Student: The target is the NIPSNAP domain-containing protein from Sphingobium, and the binder is a nanobody.
Target sequence: MNEIPIAGRATQLKRYWIAPDRWDDYMRVWERIALIRRRCGFDIPFAYADRENSIFTWAISHDNFAEGAARYYADPERKTVSRTDYDPATGAYSIDASRSEGQAVEDYIVKAEIDFVTPVAVP
Starting nanobody sequence: QVQLVESGGGLVQPRGSLRLSCAASGFTSTILNMSWYRQAPGKEREMVSTIDFIIGTTNYSDSVKGRFTISRDNAKNTVYLHMNSLKPEDTAVYYCNAVDFFTKPWGQGTQVTVSS

Backbone model:
Amino acid sequence: MNEIPIAGRATQLKRYWIAPDRWDDYMRVWERIALIRRRCGFDIPFAYADRENSIFTWAISHDNFAEGAARYYADPERKTVSRTDYDPATGAYSIDASRSEGQAVEDYIVKAEIDFVTPVAVP
Amino acid sequence: QVQLVESGGGLVQPRGSLRLSCAASGFTSTILNMSWYRQAPGKEREMVSTIDFIIGTTNYSDSVKGRFTISRDNAKNTVYLHMNSLKPEDTAVYYCNAVDFFTKPWGQGTQVTVSS
């Protein structure tokens, strides 16, 4: 069975373990990524730093997540800060190891957890 | 240790069906997509089907559209390739591939043989 795209507003939770002595490098690149996400129609509900454990936790939301993701991966500035590409012809992600050497967000992340989550109302 | 383990291959008659499985283990980062590729003797490895774990879409090569279905068990990092209406041209070693944030590992392959 083919999976359908996420319908309606979707939220993606991201938890990144950052190389301990690369935090400032990560933050500079992340700030660029955040701007690109926002111009592609994503909201960023929160972003939290746990510097002692070197963990950065943030979320992105979009009313049409698949459309927002397509805009994001097509954005030319994103290619200057990330090596991850998406090929719409095959539906596959790829990693261009030679691109943006020393400036790609992947250089600063040692582990990444990414999940779609459902917000709950807080009383 | 990152591992991809394919299973379910075998010998089958034309117009028959098979289900391949690929179980992923040892990944510490979220898997972005998993794919099936195949390689027939004397030919280059070619994409068969991909399932995207982030956007939730599936893709198929033209040669298998309408006959093969990729699916995922969300509780397990396992994908399936449901192969129907099999033809002798589908004979190949089928490989599982996964992409996470850093790596693109491959499984060892499982042989599918469709003989008349």
Every structure here, and every gain, loss or lack of change, is a computational estimate rather than a measurement. Predict the outcome of N59T, in CDR2, on complex formation with the target.

Tutor: Complex formation is predicted to be disfavoured, so the starting design remains the running best. The binder's Asn59 packs against the target's Thr90 and Gly91. Thr59 has no reliably modelled position, so its contacts can't be read. One possible reason is size: threonine is smaller and may fill the site less well.

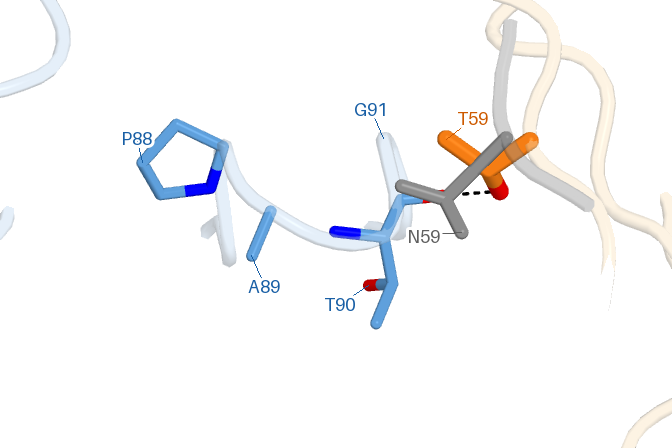
Close-up of N59T, with the old side chain gray, the new one orange and the target's Pro88, Ala89, Thr90 and Gly91 blue. In every panel, a dashed line is a polar contact in that particular model; only those that persist from model to model count as bonds in the text.

Student: What does V99Y, in CDR3, do to affinity for the target?

Tutor: It is predicted to raise it, by a large margin, and this design becomes the running best. The binder's Val99 packs only on the target's Tyr93. Tyr99 keeps that contact, adds packing on Thr84 and Ile95, and hydrogen-bonds to Thr84. The likely reason is that tyrosine is larger and aromatic, with a hydroxyl that valine lacks.

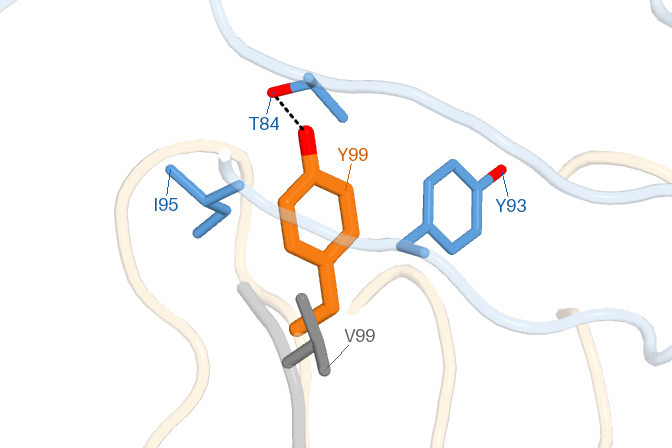
Close-up of V99Y with the target's Thr84, Tyr93 and Ile95.

Student: Does T50R, in CDR2, disrupt the binder's association with the target?

Tutor: Yes, association is predicted to be weakened, and the running best is unchanged. Arg50 keeps Thr50's hydrogen bond to the backbone of the target's Thr90 and its packing on Gly91, and even adds Ala92. The losses are next door: the binder's Met47 leaves Thr90, Asp52 no longer packs on Tyr93, and Asn59 drops a hydrogen bond to the backbone of Pro88. Arginine's bulk may be disturbing these neighbours.

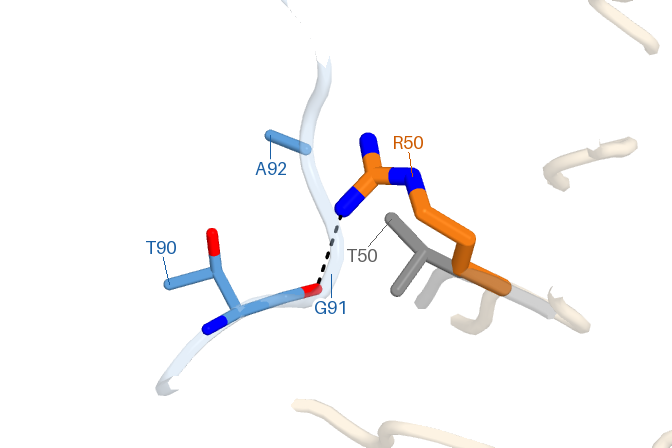
Close-up of T50R with the target's Thr90, Gly91 and Ala92.

Student: Predict the outcome of K104G, in CDR3, on complex formation.

Tutor: Complex formation is predicted to be disfavoured, and the swap is not kept. In the running best, the binder's Lys104 packs on the target's Tyr93 and hydrogen-bonds to its backbone. Gly104 has no steady contact with the target. The simplest inference is that glycine, with no side chain to offer, can't replace what lysine does here.

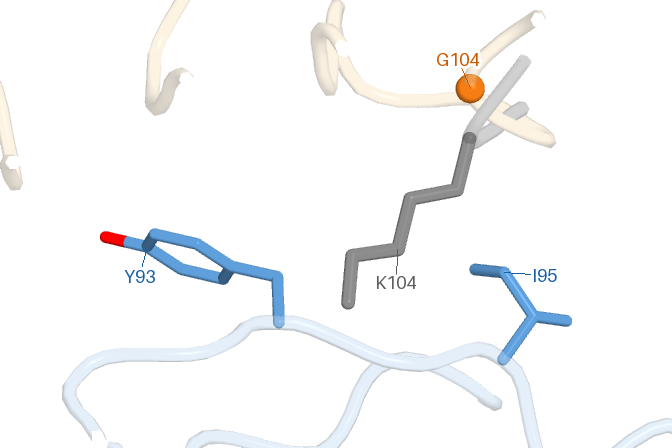
Close-up of K104G with the target's Tyr93 and Ile95.

Student: What does T30Y/G56W, one swap in CDR1 and one in CDR2, do to affinity?

Tutor: It is predicted to reduce it greatly, so the running best stands. The binder's Thr30 shares a backbone-to-backbone hydrogen bond with the target's Ala112, and its side chain hydrogen-bonds to the backbone of Ile114. Gly56 has only slight contact with Ile4 and Ile6. Neither new residue is placed with confidence. Both are much bulkier than what they replace, which may be the trouble, but the pair can't show which swap does the harm.

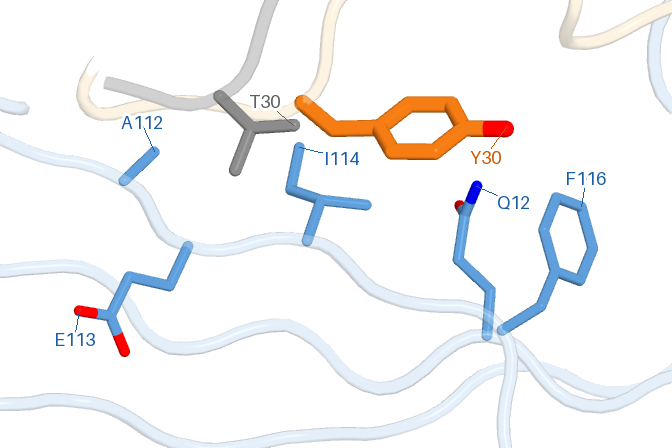
Close-up of T30Y with the target's Gln12, Ala112, Glu113, Ile114 and Phe116.

Student: Back to position 50. Does T50Q disrupt association with the target?

Tutor: Yes, a plain loss is predicted, and Thr50 stays. Gln50 gives up the hydrogen bond to the backbone of the target's Thr90 and trades packing on Gly91 for packing on Ala92. The binder's Asn59 also loses its hydrogen bonds to the backbones of Pro88 and Ala89. Glutamine is polar but longer than threonine, so size may again be the problem.

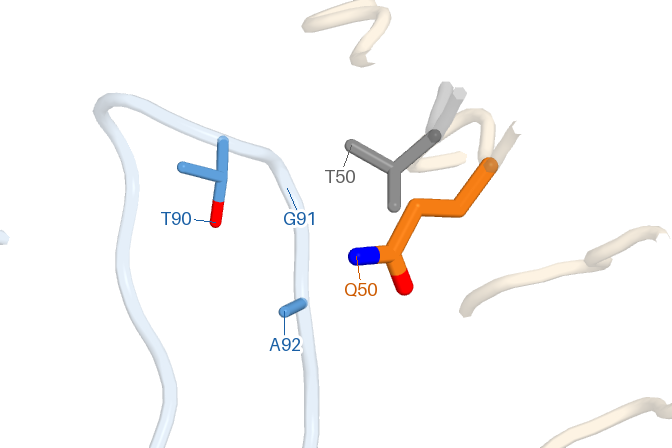
Close-up of T50Q with the target's Thr90, Gly91 and Ala92.

Student: Predict the outcome of Y99T on complex formation.

Tutor: Complex formation is predicted to be strongly disfavoured, and Tyr99 is retained. Thr99 still packs on the target's Tyr93 and Ile95, but both the packing and the hydrogen bond to Thr84 go. Threonine has a hydroxyl too, so polarity alone doesn't seem to be enough; the large aromatic ring probably matters.

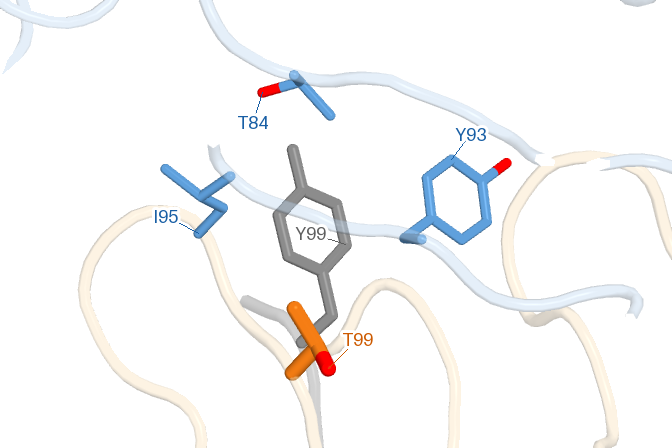
Close-up of Y99T with the target's Thr84, Tyr93 and Ile95.

Student: What does N33H/F101K, in CDR1 and CDR3, do to affinity for the target?

Tutor: A large reduction is predicted, and neither swap is carried forward. The binder's Asn33 hydrogen-bonds to the backbone of the target's Gly91 and packs on Tyr93, while Phe101 packs on Ile109 and Ala112. Neither replacement has a dependable modelled position. Putting a charged lysine where a phenylalanine met nonpolar residues is a likely problem, but the result belongs to the pair.

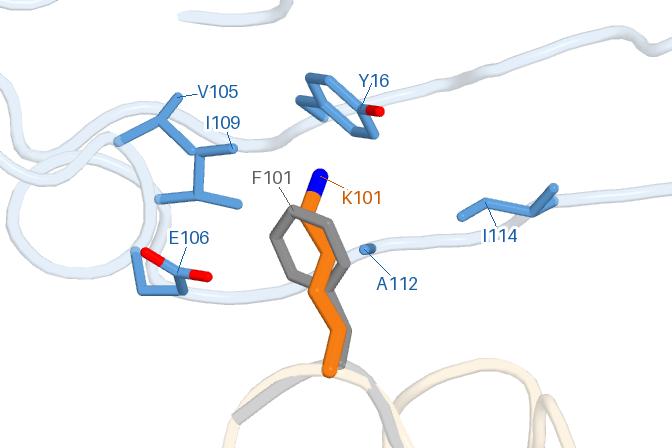
Close-up of F101K, laid onto the earlier design's pose, with the target's Tyr16, Val105, Glu106, Ile109, Ala112 and Ile114.

Student: Does K104E disrupt the association?

Tutor: Yes, association is predicted to be weaker, and Lys104 remains in the running best. Glu104 isn't idle: it packs on the target's Ser94 and Ile95 and hydrogen-bonds to the backbone of Ile95. What it loses is Lys104's pair of contacts with Tyr93. Reversing the charge may be what shifts it to the less favourable set.

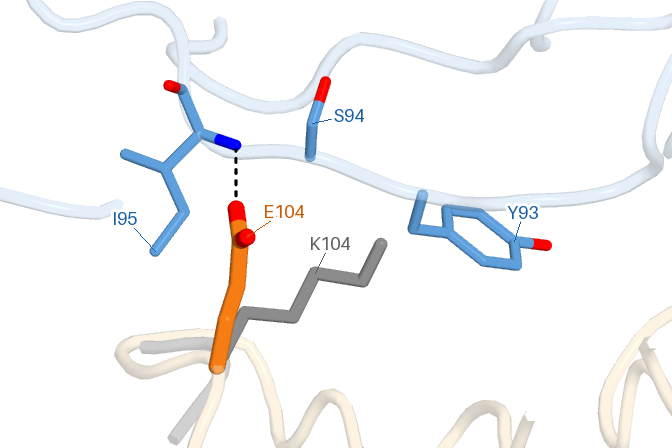
Close-up of K104E with the target's Tyr93, Ser94 and Ile95.

Student: F101Y adds only a hydroxyl to the ring. Predict its effect on complex formation.

Tutor: Complex formation is predicted to be strongly disfavoured, so Phe101 is kept. Tyr101 still packs on the target's Ile109 but loses Ala112, and the binder's Asn59 again loses its hydrogen bonds to the backbones of Pro88 and Ala89. The added polar group probably suits these nonpolar neighbours poorly.

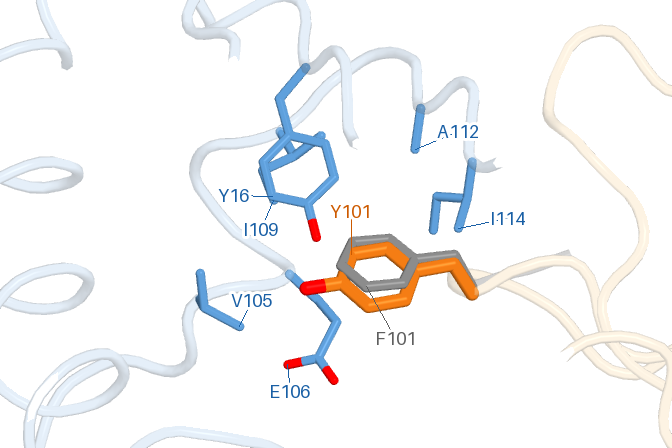
Close-up of F101Y with the target's Tyr16, Val105, Glu106, Ile109, Ala112 and Ile114.

Student: What does T58I/N59L, two adjacent swaps in CDR2, do to affinity?

Tutor: It is predicted to raise it, and this design becomes the running best. Thr58 has no steady contact with the target; Ile58 forms a backbone-to-backbone hydrogen bond with Ile4. Leu59 gives up Asn59's hydrogen bonds to Pro88 and Ala89 and its packing on Thr90 and Gly91, and packs on Glu3 instead. Nearby, the binder's Phe53 gains a backbone hydrogen bond to Gln12. Two greasier side chains may suit this edge better, but their shares can't be separated.

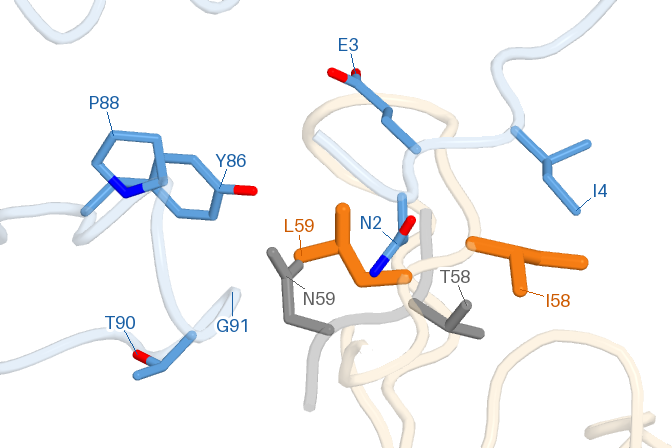
Close-up of T58I/N59L with the target's Asn2, Glu3, Ile4, Tyr86, Pro88, Thr90 and Gly91.

Student: Does N33D/I54P, in CDR1 and CDR2, disrupt the binder's association with the target?

Tutor: Yes, severely, by prediction, and the running best is unchanged. Asp33 still packs on the target's Tyr93 but loses Asn33's hydrogen bond to the backbone of Gly91. Pro54 keeps Ile54's packing on Tyr73 and Tyr93. Elsewhere, the binder's Phe53 and Ile58 lose their hydrogen bonds to Gln12 and Ile4. These losses fit the result, but don't reveal which swap is to blame.

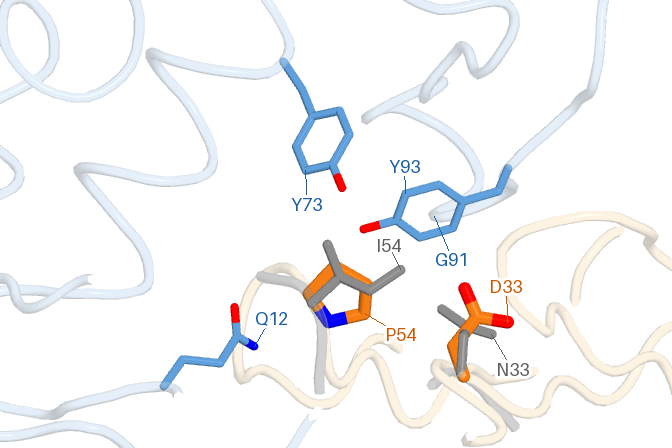
Close-up of N33D/I54P with the target's Gln12, Tyr73, Gly91 and Tyr93.

Student: Predict the outcome of G56N, in CDR2, on complex formation.

Tutor: It is predicted to leave complex formation about the same, and Gly56 stays. Asn56 swaps a backbone-to-backbone hydrogen bond with the target's Ile6 for one from its side chain to that backbone, and packs on Pro5, Ile6 and Phe116. Meanwhile, the binder's Ile58 and Tyr60 lose backbone hydrogen bonds to Ile4 and Asn2. Gains and losses may simply offset.

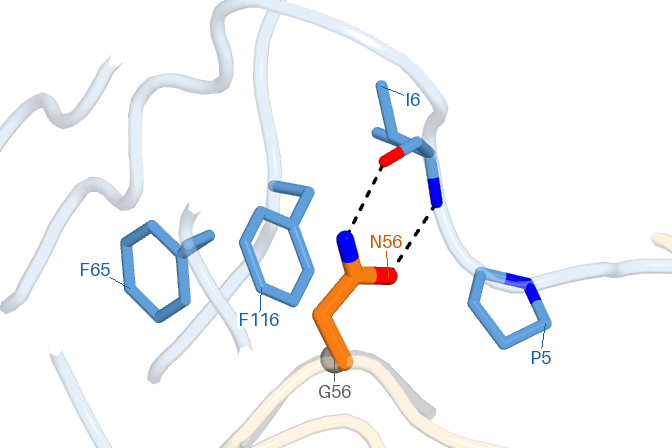
Close-up of G56N with the target's Pro5, Ile6, Phe65 and Phe116.

Student: What does T57M, also in CDR2, do to affinity?

Tutor: It is predicted to leave it roughly alone, so the running best keeps Thr57. Thr57 packs on the target's Glu3 and Pro5, whereas Met57 makes only faint contact with Ile4 and Tyr86. The binder's Phe53 and Ile58 gain packing on Ile4, but Ile58 loses its backbone hydrogen bond there. Again, the changes may cancel out.

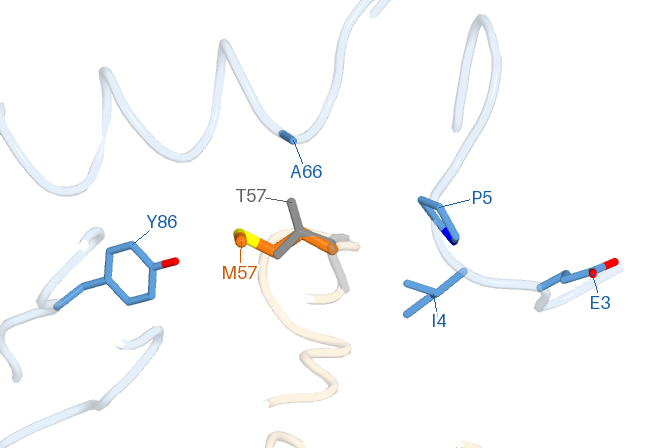
Close-up of T57M with the target's Glu3, Ile4, Pro5, Ala66 and Tyr86.

Student: Does I54S, in CDR2, disrupt association with the target?

Tutor: No, association is predicted to be promoted, and this design becomes the running best. Ile54's packing on the target's Tyr73 and Tyr93 disappears, while Ser54 makes a backbone hydrogen bond to Gln12, replacing the one from Phe53. The binder's Ile58 now packs on Ile4, Leu59 on Thr90, and Tyr99 on Thr84. Serine's smaller size may let its neighbours settle, though the contacts don't fully explain the gain.

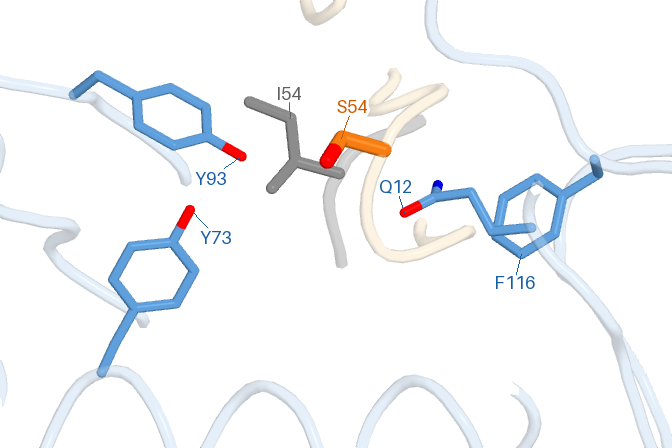
Close-up of I54S with the target's Gln12, Tyr73, Tyr93 and Phe116.

Student: Predict the outcome of T30I, in CDR1, on complex formation.

Tutor: Complex formation is predicted to be disfavoured, and Thr30 stays. Ile30 keeps the backbone-to-backbone hydrogen bond with the target's Ala112 and packs on Glu113, but loses the side-chain hydrogen bond to the backbone of Ile114. A new salt bridge between the binder's Lys76 and the target's Asp115 doesn't rescue it. The likely reason is that isoleucine's side chain can't hydrogen-bond.

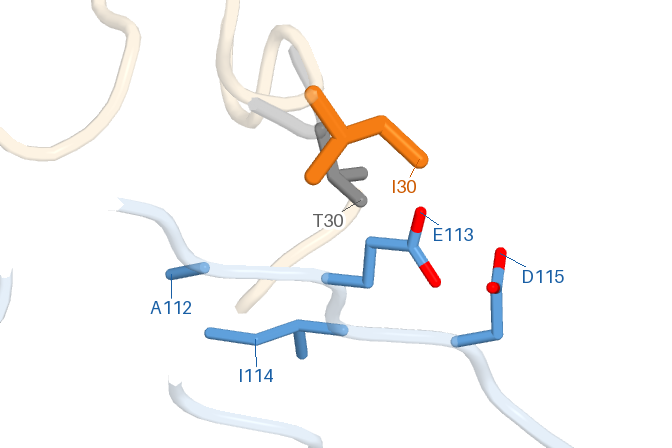
Close-up of T30I with the target's Ala112, Glu113, Ile114 and Asp115.

Student: Which design comes out on top overall?

Tutor: The one that took in I54S. It also carries V99Y and T58I/N59L, and is predicted to be far better than the start.
Final nanobody sequence: QVQLVESGGGLVQPRGSLRLSCAASGFTSTILNMSWYRQAPGKEREMVSTIDFSIGTILYSDSVKGRFTISRDNAKNTVYLHMNSLKPEDTAVYYCNAYDFFTKPWGQGTQVTVSS

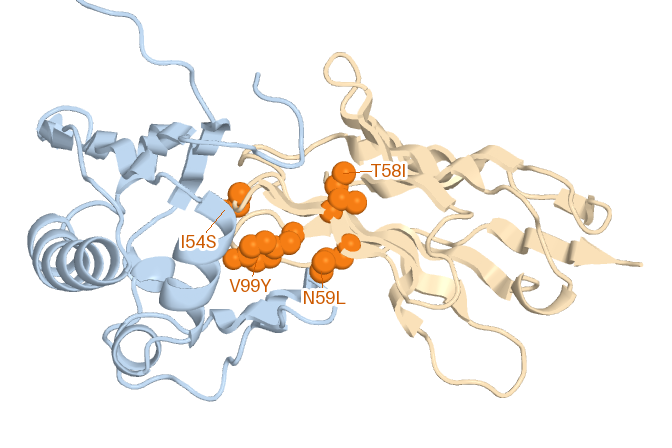
The whole final complex, target pale blue and binder pale orange, with the side chains that differ from the start shown as orange spheres.

Student: So what does this target want from a binder?

Tutor: The predictions favor a large aromatic at position 99, where Tyr99 packs on the target's Thr84, Tyr93 and Ile95; valine and threonine both fare much worse. Position 101 calls for plain phenylalanine against Ile109 and Ala112, since even one added hydroxyl is costly. Position 104 favors lysine, which holds Tyr93, over glycine or glutamate.

Threonine suits two places. At 50, the longer arginine and glutamine both do worse. At 30, a side chain that can hydrogen-bond to Ile114's backbone beats isoleucine.

Along CDR2, serine is preferred to isoleucine at 54. Isoleucine at 58 with leucine at 59 helps as a pair, while threonine at 59 does not. Positions 56 and 57 tolerate the asparagine and methionine tried there.

Some doubt remains. Asn33 looks worth keeping for its contacts with Gly91 and Tyr93, but it was only ever changed alongside another residue. The same holds for tyrosine at 30, tryptophan at 56, lysine at 101 and proline at 54: each belongs to a pair that did badly, so each is a caution, not a proven fault.